Scientist: The surface this nanobody covers is a patchwork of strands, loops and short helices on the Cyclophilin TM1367-like domain-containing protein.

The target sequence is: MKIRIKFPIGSIEGELNDSDTAKAIYESLPIKARANTWGKEIYFGIPVFKDEENAEAIVNLGDIGYWPPGHALCLFFGPTPVSKGNEIRPASPVNIVGKFNVDLNLLEKVTDGMDITIEKA

The starting nanobody is: EVQLLESGGGEVQPGGSLRLSCAASGFTGEYDWESWYRQAPGKQREWVSTIIRDGKIYYAESVKGRFTISRDNAKNTLYLQMSSLRAEDTAVYYCAKFVALSESSVIEVLDYWGQGTLVTVKP

Modelled complex:
């Protein structure tokens, strides 16, 4: 399920997988919210309320996660404040809901409170 | 206009307790979810706890068993009861409230934040 993630400064392409969490996210699109940063992670609240679904404590570069405690969609592009070494570690386990094309030049310019839109592509 | 005002912060000894309050005004409906966040000096803001409209509750692992989130919808107030406080709990605590609005073909998630209340746990 193809998606587009838009910021005022540019956009990135992604793809949601076929998990129940990913389907719920896709059905709620388009969504507009404000971005938050946490190390090399961008996250934002979404109106999706799902429990853990095969949640992972360590994730990969370019993973799209859903974080149940924060009801947040997460874009992972590097280590977070709780990562050890080069691992990418969320605050707690996240459902992996897809992948996105990592554009570091764009992602590293995202600041807290920046507008973000997710839509079907 | 939505305004959130935190109160109840202060200085406390290790092992002590505090109750934070977040009074909201300007919004007459229910929020979709409500959260506490905290920010220690020089650190990024981190999540503490969330309560959803249907009453489901989540806690950060670092506070589970010590903190309790609750709300009083009649008073439009969110609470955080903190106990067994530690030095690492020292931070400015923010309440945040979220509502998803469907005004057109786009769902907009609005987030409202208070100005914060300082909690200091002595070493």
């Amino acid at each position: 399920m193809k998606i587009r993630i838009k910021f005022p400064i540019g956009s990135i392409e992604g793809e949601l997988n076929d998990s129940d969490t990913a389907k719920a996210i896709y059905e709620s699109l388009p969504i507009k919210a404000r971005a938050n940063t946490w190390g090399k992670e961008i996250y934002f609240g979404i109106p999706v309320f799902k429990d853990e679904e095969n949640a992972e404590a360590i994730v990969n570069l370019g993973d799209i996660g859903y974080w149940p405690p924060g009801h947040a969609l997460c874009l992972f592009f590097g280590p977070t404040p709780v990562s050890k070494g080069n691992e990418i570690r969320p605050a707690s386990p996240v459902n992996i809901v897809g992948k996105f094309n990592v554009d570091l030049n764009l992602l590293e310019k995202v600041t807290d409170g920046m507008d973000i839109t997710i839509e079907k592509a | 206009e939505v305004q959130l005002l935190e109160s109840g912060g202060g200085e406390v000894q290790p092992g002590g307790s505090l109750r934070l309050s977040c009074a909201a005004s300007g919004f007459t409906g229910e929020y979709d979810w409500e959260s506490w966040y905290r920010q220690a000096p020089g650190k990024q803001r981190e999540w503490v706890s969330t309560i959803i409209r249907d009453g489901k509750i989540y806690y950060a692992e670092s506070v589970k068993g010590r903190f309790t989130i609750s709300r009083d919808n009649a008073k439009n107030t969110l609470y955080l009861q903190m106990s067994s406080l530690r030095a690492e709990d020292t931070a400015v605590y923010y309440c945040a409230k979220f509502v998803a609005l469907s005004e057109s073909s786009v769902i907009e998630v609005l987030d409202y934040w208070g100005q914060g209340t300082l909690v200091t746990v002595k070493p």

Colleague: Every structure and binding effect we discuss comes from computation, and none from measurement. Residues are numbered sequentially along each chain, without an antibody numbering scheme.

Scientist: In the binder's CDR3, Val106 rests against the target's Pro30. Is Val106Gly tolerated without loss of affinity?

Colleague: Yes, predicted affinity is about unchanged. Glycine only grazes Pro30, and the binder's Trp33 loses contact with the target's His71. The valine side chain seems to contribute little. The starting design remains the incumbent, our best so far.

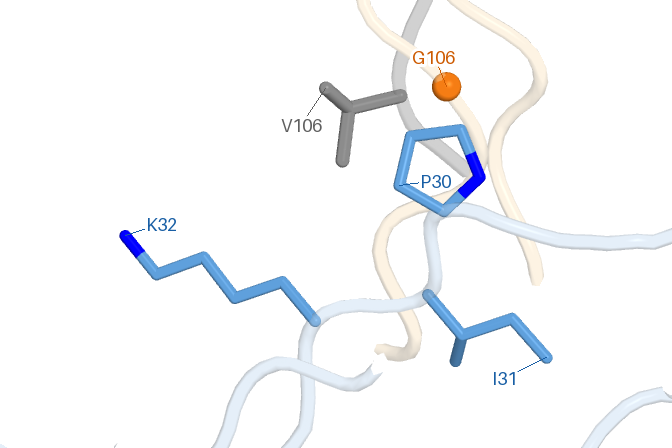
Val106Gly near target Pro30, Ile31 and Lys32, with the old side chain in gray, the new residue in orange and target residues in blue. These views use one predicted model apiece and draw its polar contacts as dashes; the discussion ignores those that don't recur across predictions.

Scientist: Ile52, in CDR2, lies against the target's Phe49 and His71. Is the design a worse binder than the incumbent after Ile52Arg?

Colleague: No, it is predicted to bind better, and becomes the incumbent. Arginine keeps the His71 contact and forms a salt bridge with the target's Asp51, while the binder's Asp32 now meets Phe49. A long side chain with a polar tip probably suits this mixed aromatic and acidic patch.

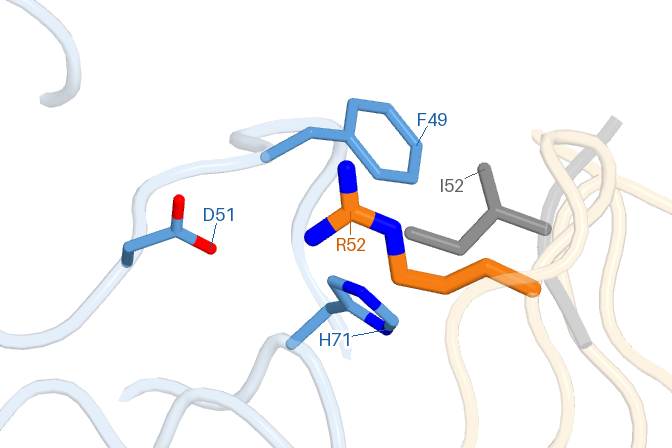
Ile52Arg beside target Phe49, Asp51 and His71.

Scientist: Ser105, in CDR3, just brushes the target's Pro30. Is binding preserved, improved or reduced following Ser105Gly?

Colleague: Preserved, in the prediction, so the incumbent stays. Glycine is just as peripheral, and an added contact between binder Arg52 and target Phe49 brings no clear benefit.

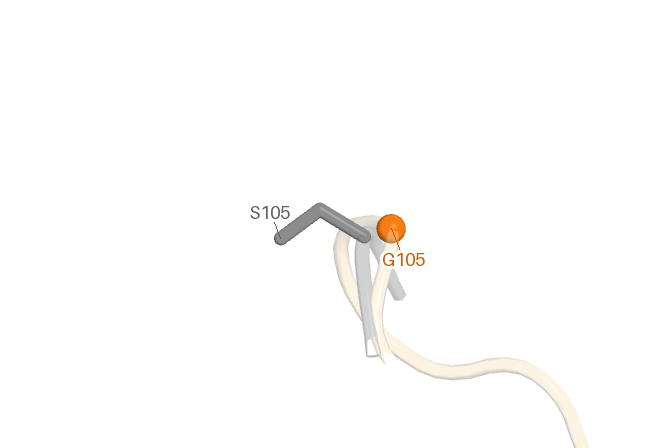
Ser105Gly, with no target residue close enough to draw.

Scientist: Asp111, also in CDR3, makes a salt bridge with the target's Arg34. Is Asp111Gly tolerated without loss of affinity?

Colleague: No, predicted affinity falls, and aspartate stays. Glycine has no lasting contact with the target. Losing the charge pair is the likely cost, though a more flexible loop could contribute.

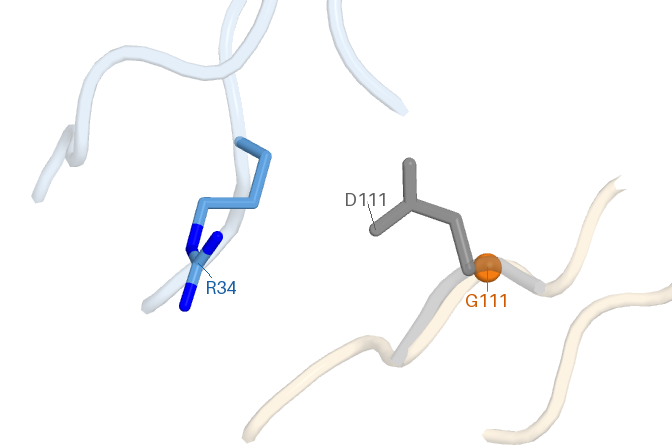
Asp111Gly beside target Arg34.

Scientist: The binder's Arg52 pairs with target Asp51 and leans on His71, while its Ser105 skims target Pro30. Does a design with Arg52Leu and Ser105Leu bind worse than the incumbent?

Colleague: Yes, it is computed to bind worse, and neither swap is kept. Leu52 touches His71 but cannot form the salt bridge, Leu105 hardly reaches Pro30, and binder Asp32 leaves target Phe49. The contacts suggest position 52, but this design cannot separate the swaps.

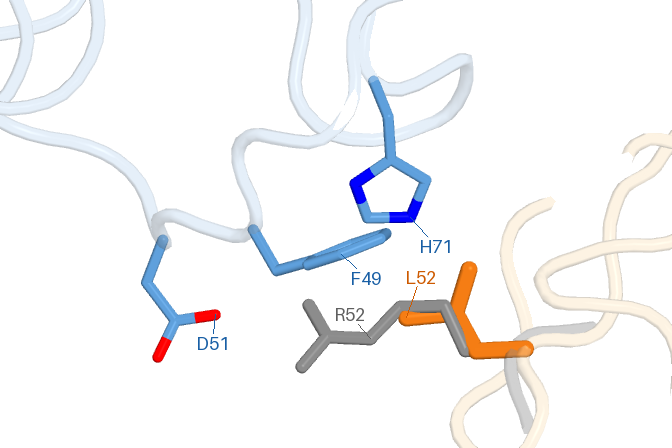
Arg52Leu beside target Phe49, Asp51 and His71.

Scientist: Val109, in CDR3, hydrogen-bonds through its backbone to the target's Lys32 and Arg34, and nestles against Gly45 and Ile46. Is Val109Lys tolerated?

Colleague: No, predicted affinity drops sharply, so valine stays. The model cannot place this design reliably, leaving no new contacts to interpret. Plausibly, a long, charged side chain fits badly in that snug spot and disrupts the backbone pairing.

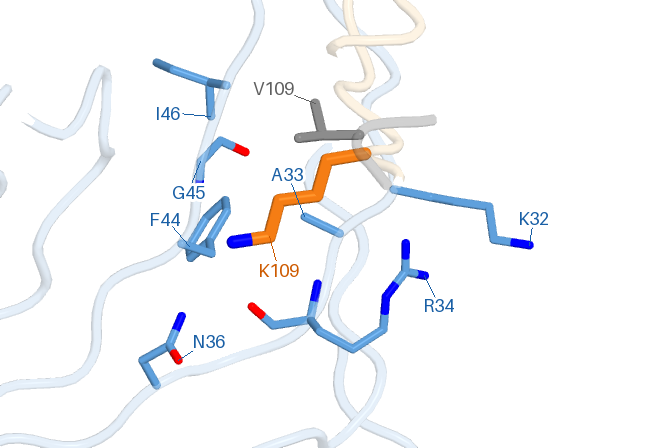
Val109Lys laid onto the incumbent's pose, near target Lys32, Arg34, Gly45 and Ile46.

Scientist: In the incumbent, Val106 touches the target's Pro30 and Lys32. Is it a worse binder after Val106Trp?

Colleague: No, modelled binding is about the same, and the incumbent stands. Tryptophan touches the same residues. Since glycine also makes little difference, side-chain size seems unimportant here.

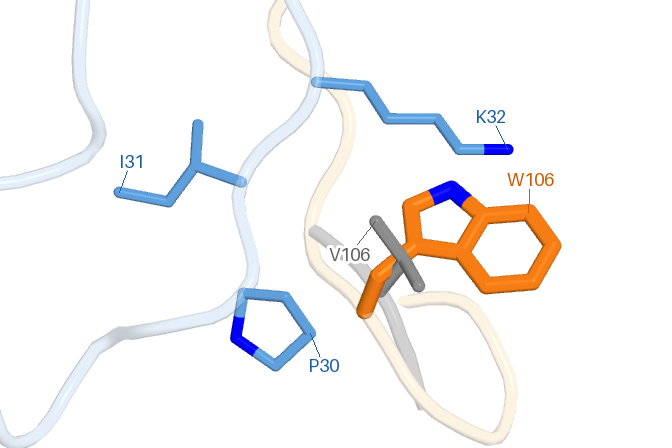
Val106Trp beside target Pro30, Ile31 and Lys32.

Scientist: Phe98, in CDR3, has no consistent contact with the target. Is binding preserved, improved or reduced following Phe98Arg?

Colleague: Improved, by prediction, and Arg98 joins Arg52 in the incumbent. It hydrogen-bonds to the backbone of target Gly70 and His71, which phenylalanine's ring cannot do, and that probably helps. Elsewhere, the backbone of binder Arg45 bonds to target Trp38, and binder Trp47 meets target Ala91 and Ser92. Meanwhile, binder Trp33 leaves target Gly45 and Phe49, and binder Thr50 loses its hydrogen bond to target Pro69.

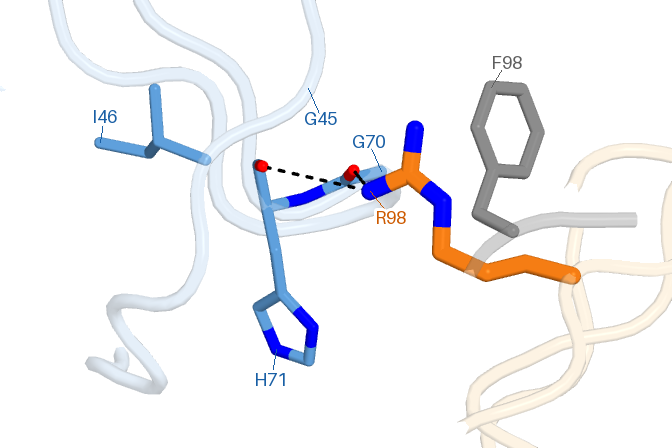
Phe98Arg among target Gly45, Ile46, Gly70 and His71.

Scientist: Tyr58, in CDR2, now hydrogen-bonds to the target's Glu52 and lies against both it and Pro69. Is Tyr58Val tolerated without loss of affinity?

Colleague: No, the predicted loss is large, so tyrosine stays. Valine reaches only Pro69. Binder Arg52 also loses its hold on target Pro68 and Pro69, and binder Trp47 leaves target Ala91. Tyrosine's ring and hydroxyl may both engage the target and support neighboring contacts.

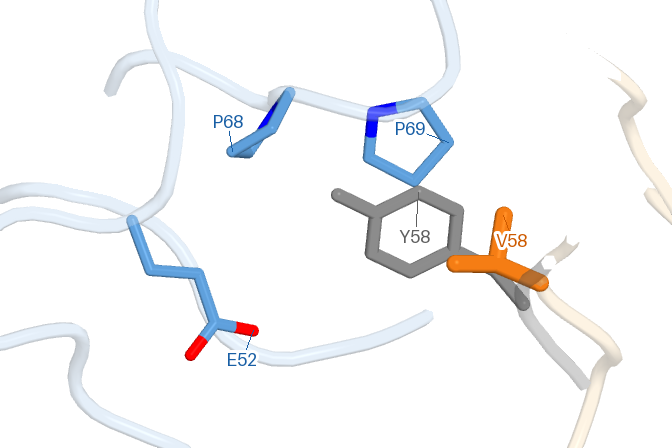
Tyr58Val beside target Glu52, Pro68 and Pro69.

Scientist: The incumbent's Arg52 pairs with target Asp51, hydrogen-bonds to His71 and the Pro68 backbone, and rests on Pro69 and His71. Does Arg52Asn make it a worse binder?

Colleague: Yes, it is expected to bind worse, and arginine is retained. Asparagine makes no stable contact, and binder Lys56 and Tyr58 both lose target Glu52. Polarity without reach appears insufficient.

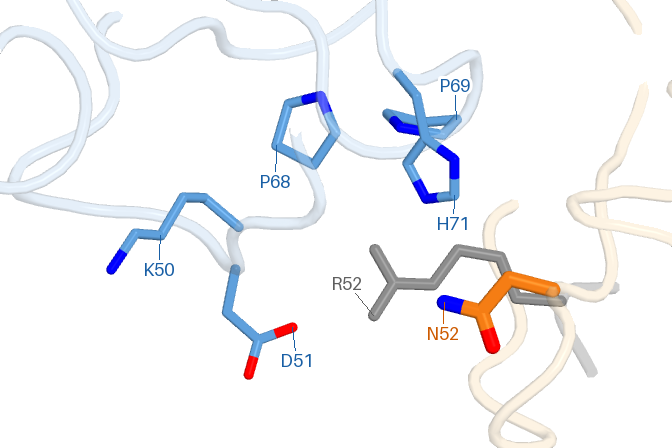
Arg52Asn near target Lys50, Asp51, Pro68, Pro69 and His71.

Scientist: The binder's Thr50 and Tyr58 both touch target Pro69, with the tyrosine also bonding to target Glu52. Is binding preserved, improved or reduced following Thr50Trp with Tyr58Asn?

Colleague: Greatly reduced, in the prediction, so neither is carried forward. Trp50 meets target His71, Asn58 has no steady partner, and the nanobody shifts. Some contacts appear, such as binder Arg52 with target Phe49, while others vanish, including binder Gln44's bond to target Thr37. Losing tyrosine could explain this, given Tyr58Val, but the bulky tryptophan's share is unknown.

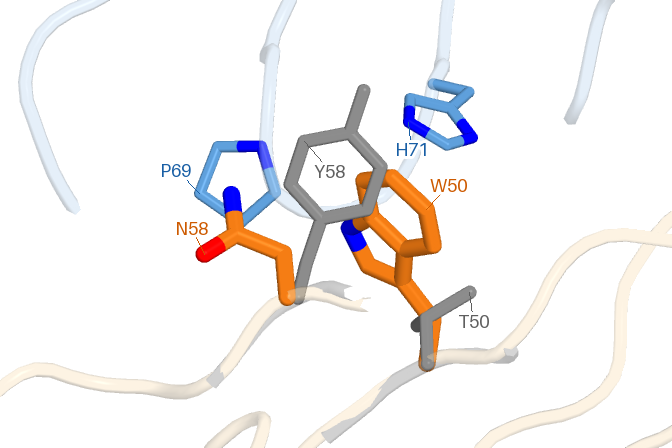
Thr50Trp and Tyr58Asn near target Pro69 and His71, with the old binder laid onto the new pose.

Scientist: In CDR1, Tyr31 has no regular target contact, while Trp33 sits against target Gly70 and bonds to its backbone. Are Tyr31Phe and Trp33Ser tolerated together?

Colleague: Yes, and predicted affinity even improves, so both enter the incumbent. Phe31 remains unengaged, while Ser33 touches and hydrogen-bonds to target His71. Binder Gln44, Arg52 and Arg98 gain contacts with target Pro81, Phe49 and Gly45, respectively. However, Gln44 loses target Thr37 and Trp38, and Arg52 loses its salt bridge. The smaller serine may let its neighbors settle differently, but neither swap can be credited alone.

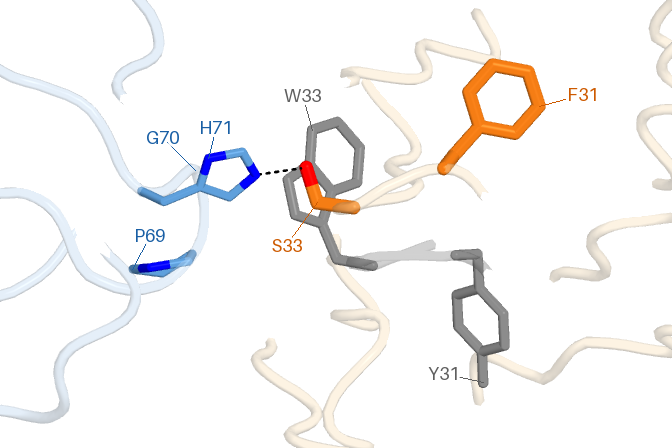
Tyr31Phe and Trp33Ser, with target Pro69, Gly70 and His71.

Scientist: Between them, the binder's Asp32 leans on target Phe49. Is the design a worse binder after Asp32Asn?

Colleague: No, computed binding is about the same, and the incumbent stays. The similarly shaped asparagine keeps that contact, suggesting the charge is dispensable.

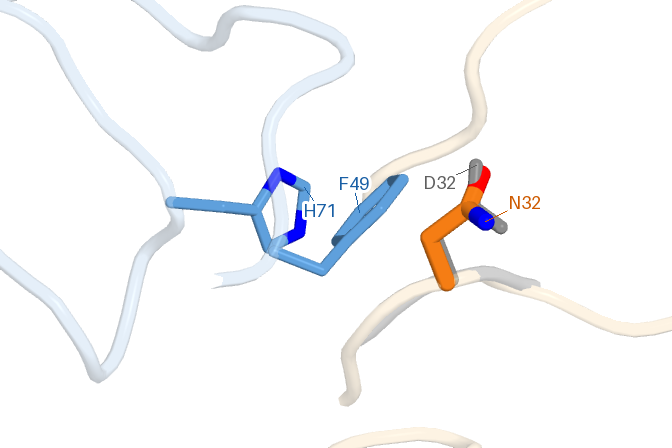
Asp32Asn beside target Phe49 and His71.

Scientist: Glu108, in CDR3, lies along target Lys32 and forms a salt bridge with Arg34. Is binding preserved, improved or reduced following Glu108Gln?

Colleague: Preserved, according to the model, leaving the incumbent unchanged. Glutamine loses the salt bridge but stays against Lys32 and hydrogen-bonds to its backbone, which may compensate.

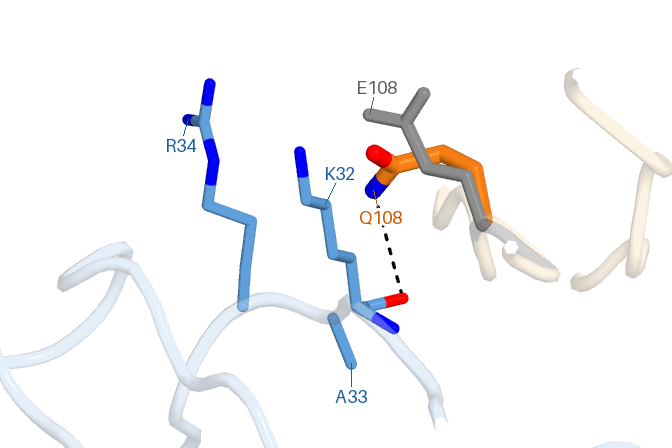
Glu108Gln beside target Lys32, Ala33 and Arg34.

Scientist: The binder's Arg52 now touches target Phe49 and bonds to the backbone of Lys50 and Pro68. Is Arg52Trp tolerated without loss of affinity?

Colleague: No, predicted affinity is lower, so arginine stays. Tryptophan contacts target Phe49, Pro68 and His71 and bonds to the Pro69 backbone. Binder Gln44 regains target Trp38 and binder Tyr58 bonds to target Asp51, while binder Ala100 loses target Pro47. These contacts do not readily explain the decline.

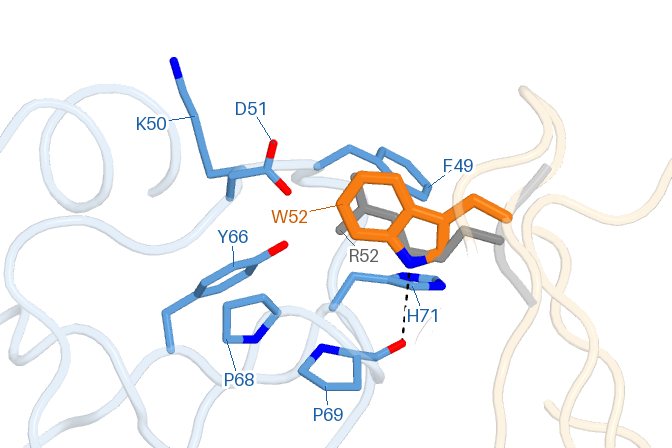
Arg52Trp among target Phe49, Lys50, Asp51, Pro68, Pro69 and His71.

Scientist: Which design comes out best overall?

Colleague: The one carrying Tyr31Phe, Trp33Ser, Ile52Arg and Phe98Arg. It is predicted to bind far better than the start, with a confidently modelled interface.

Its sequence is: EVQLLESGGGEVQPGGSLRLSCAASGFTGEFDSESWYRQAPGKQREWVSTIRRDGKIYYAESVKGRFTISRDNAKNTLYLQMSSLRAEDTAVYYCAKRVALSESSVIEVLDYWGQGTLVTVKP

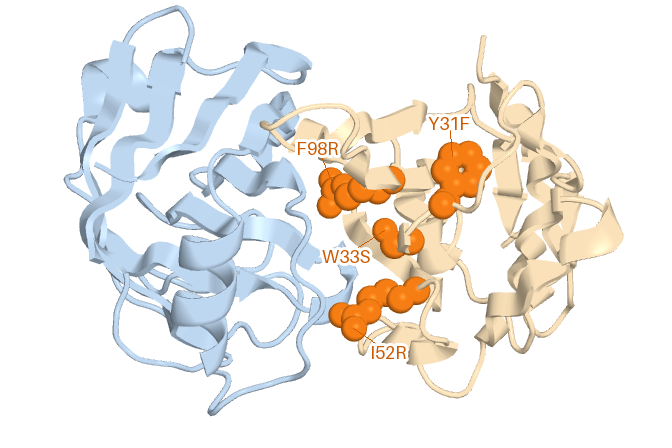
The whole final complex, with the target in pale blue, the binder in pale orange and the side chains that differ from the start as orange spheres.

Scientist: So what does this target want from a binder?

Colleague: The predictions favor arginine at binder positions 52 and 98, where it can reach the target's backbone and donate hydrogen bonds. They favor tyrosine at 58, against target Pro68 and Pro69, and a small polar serine at 33 beside target His71, at least when paired with binder Phe31.

In CDR3, they favor backbone pairing with target Pro30 and Lys32, a compact hydrophobic valine at binder position 109, and aspartate at 111, although its salt bridge is not evident in the final interface. The binder's framework also contributes through Gln44, Arg45 and Trp47, which no swap tests.

Binder positions 32, 105, 106 and 108 tolerate the single swaps tried. The predictions argue against lysine at 109, glycine at 111, shrinking Tyr58, or trading Arg52 for a shorter or aromatic side chain.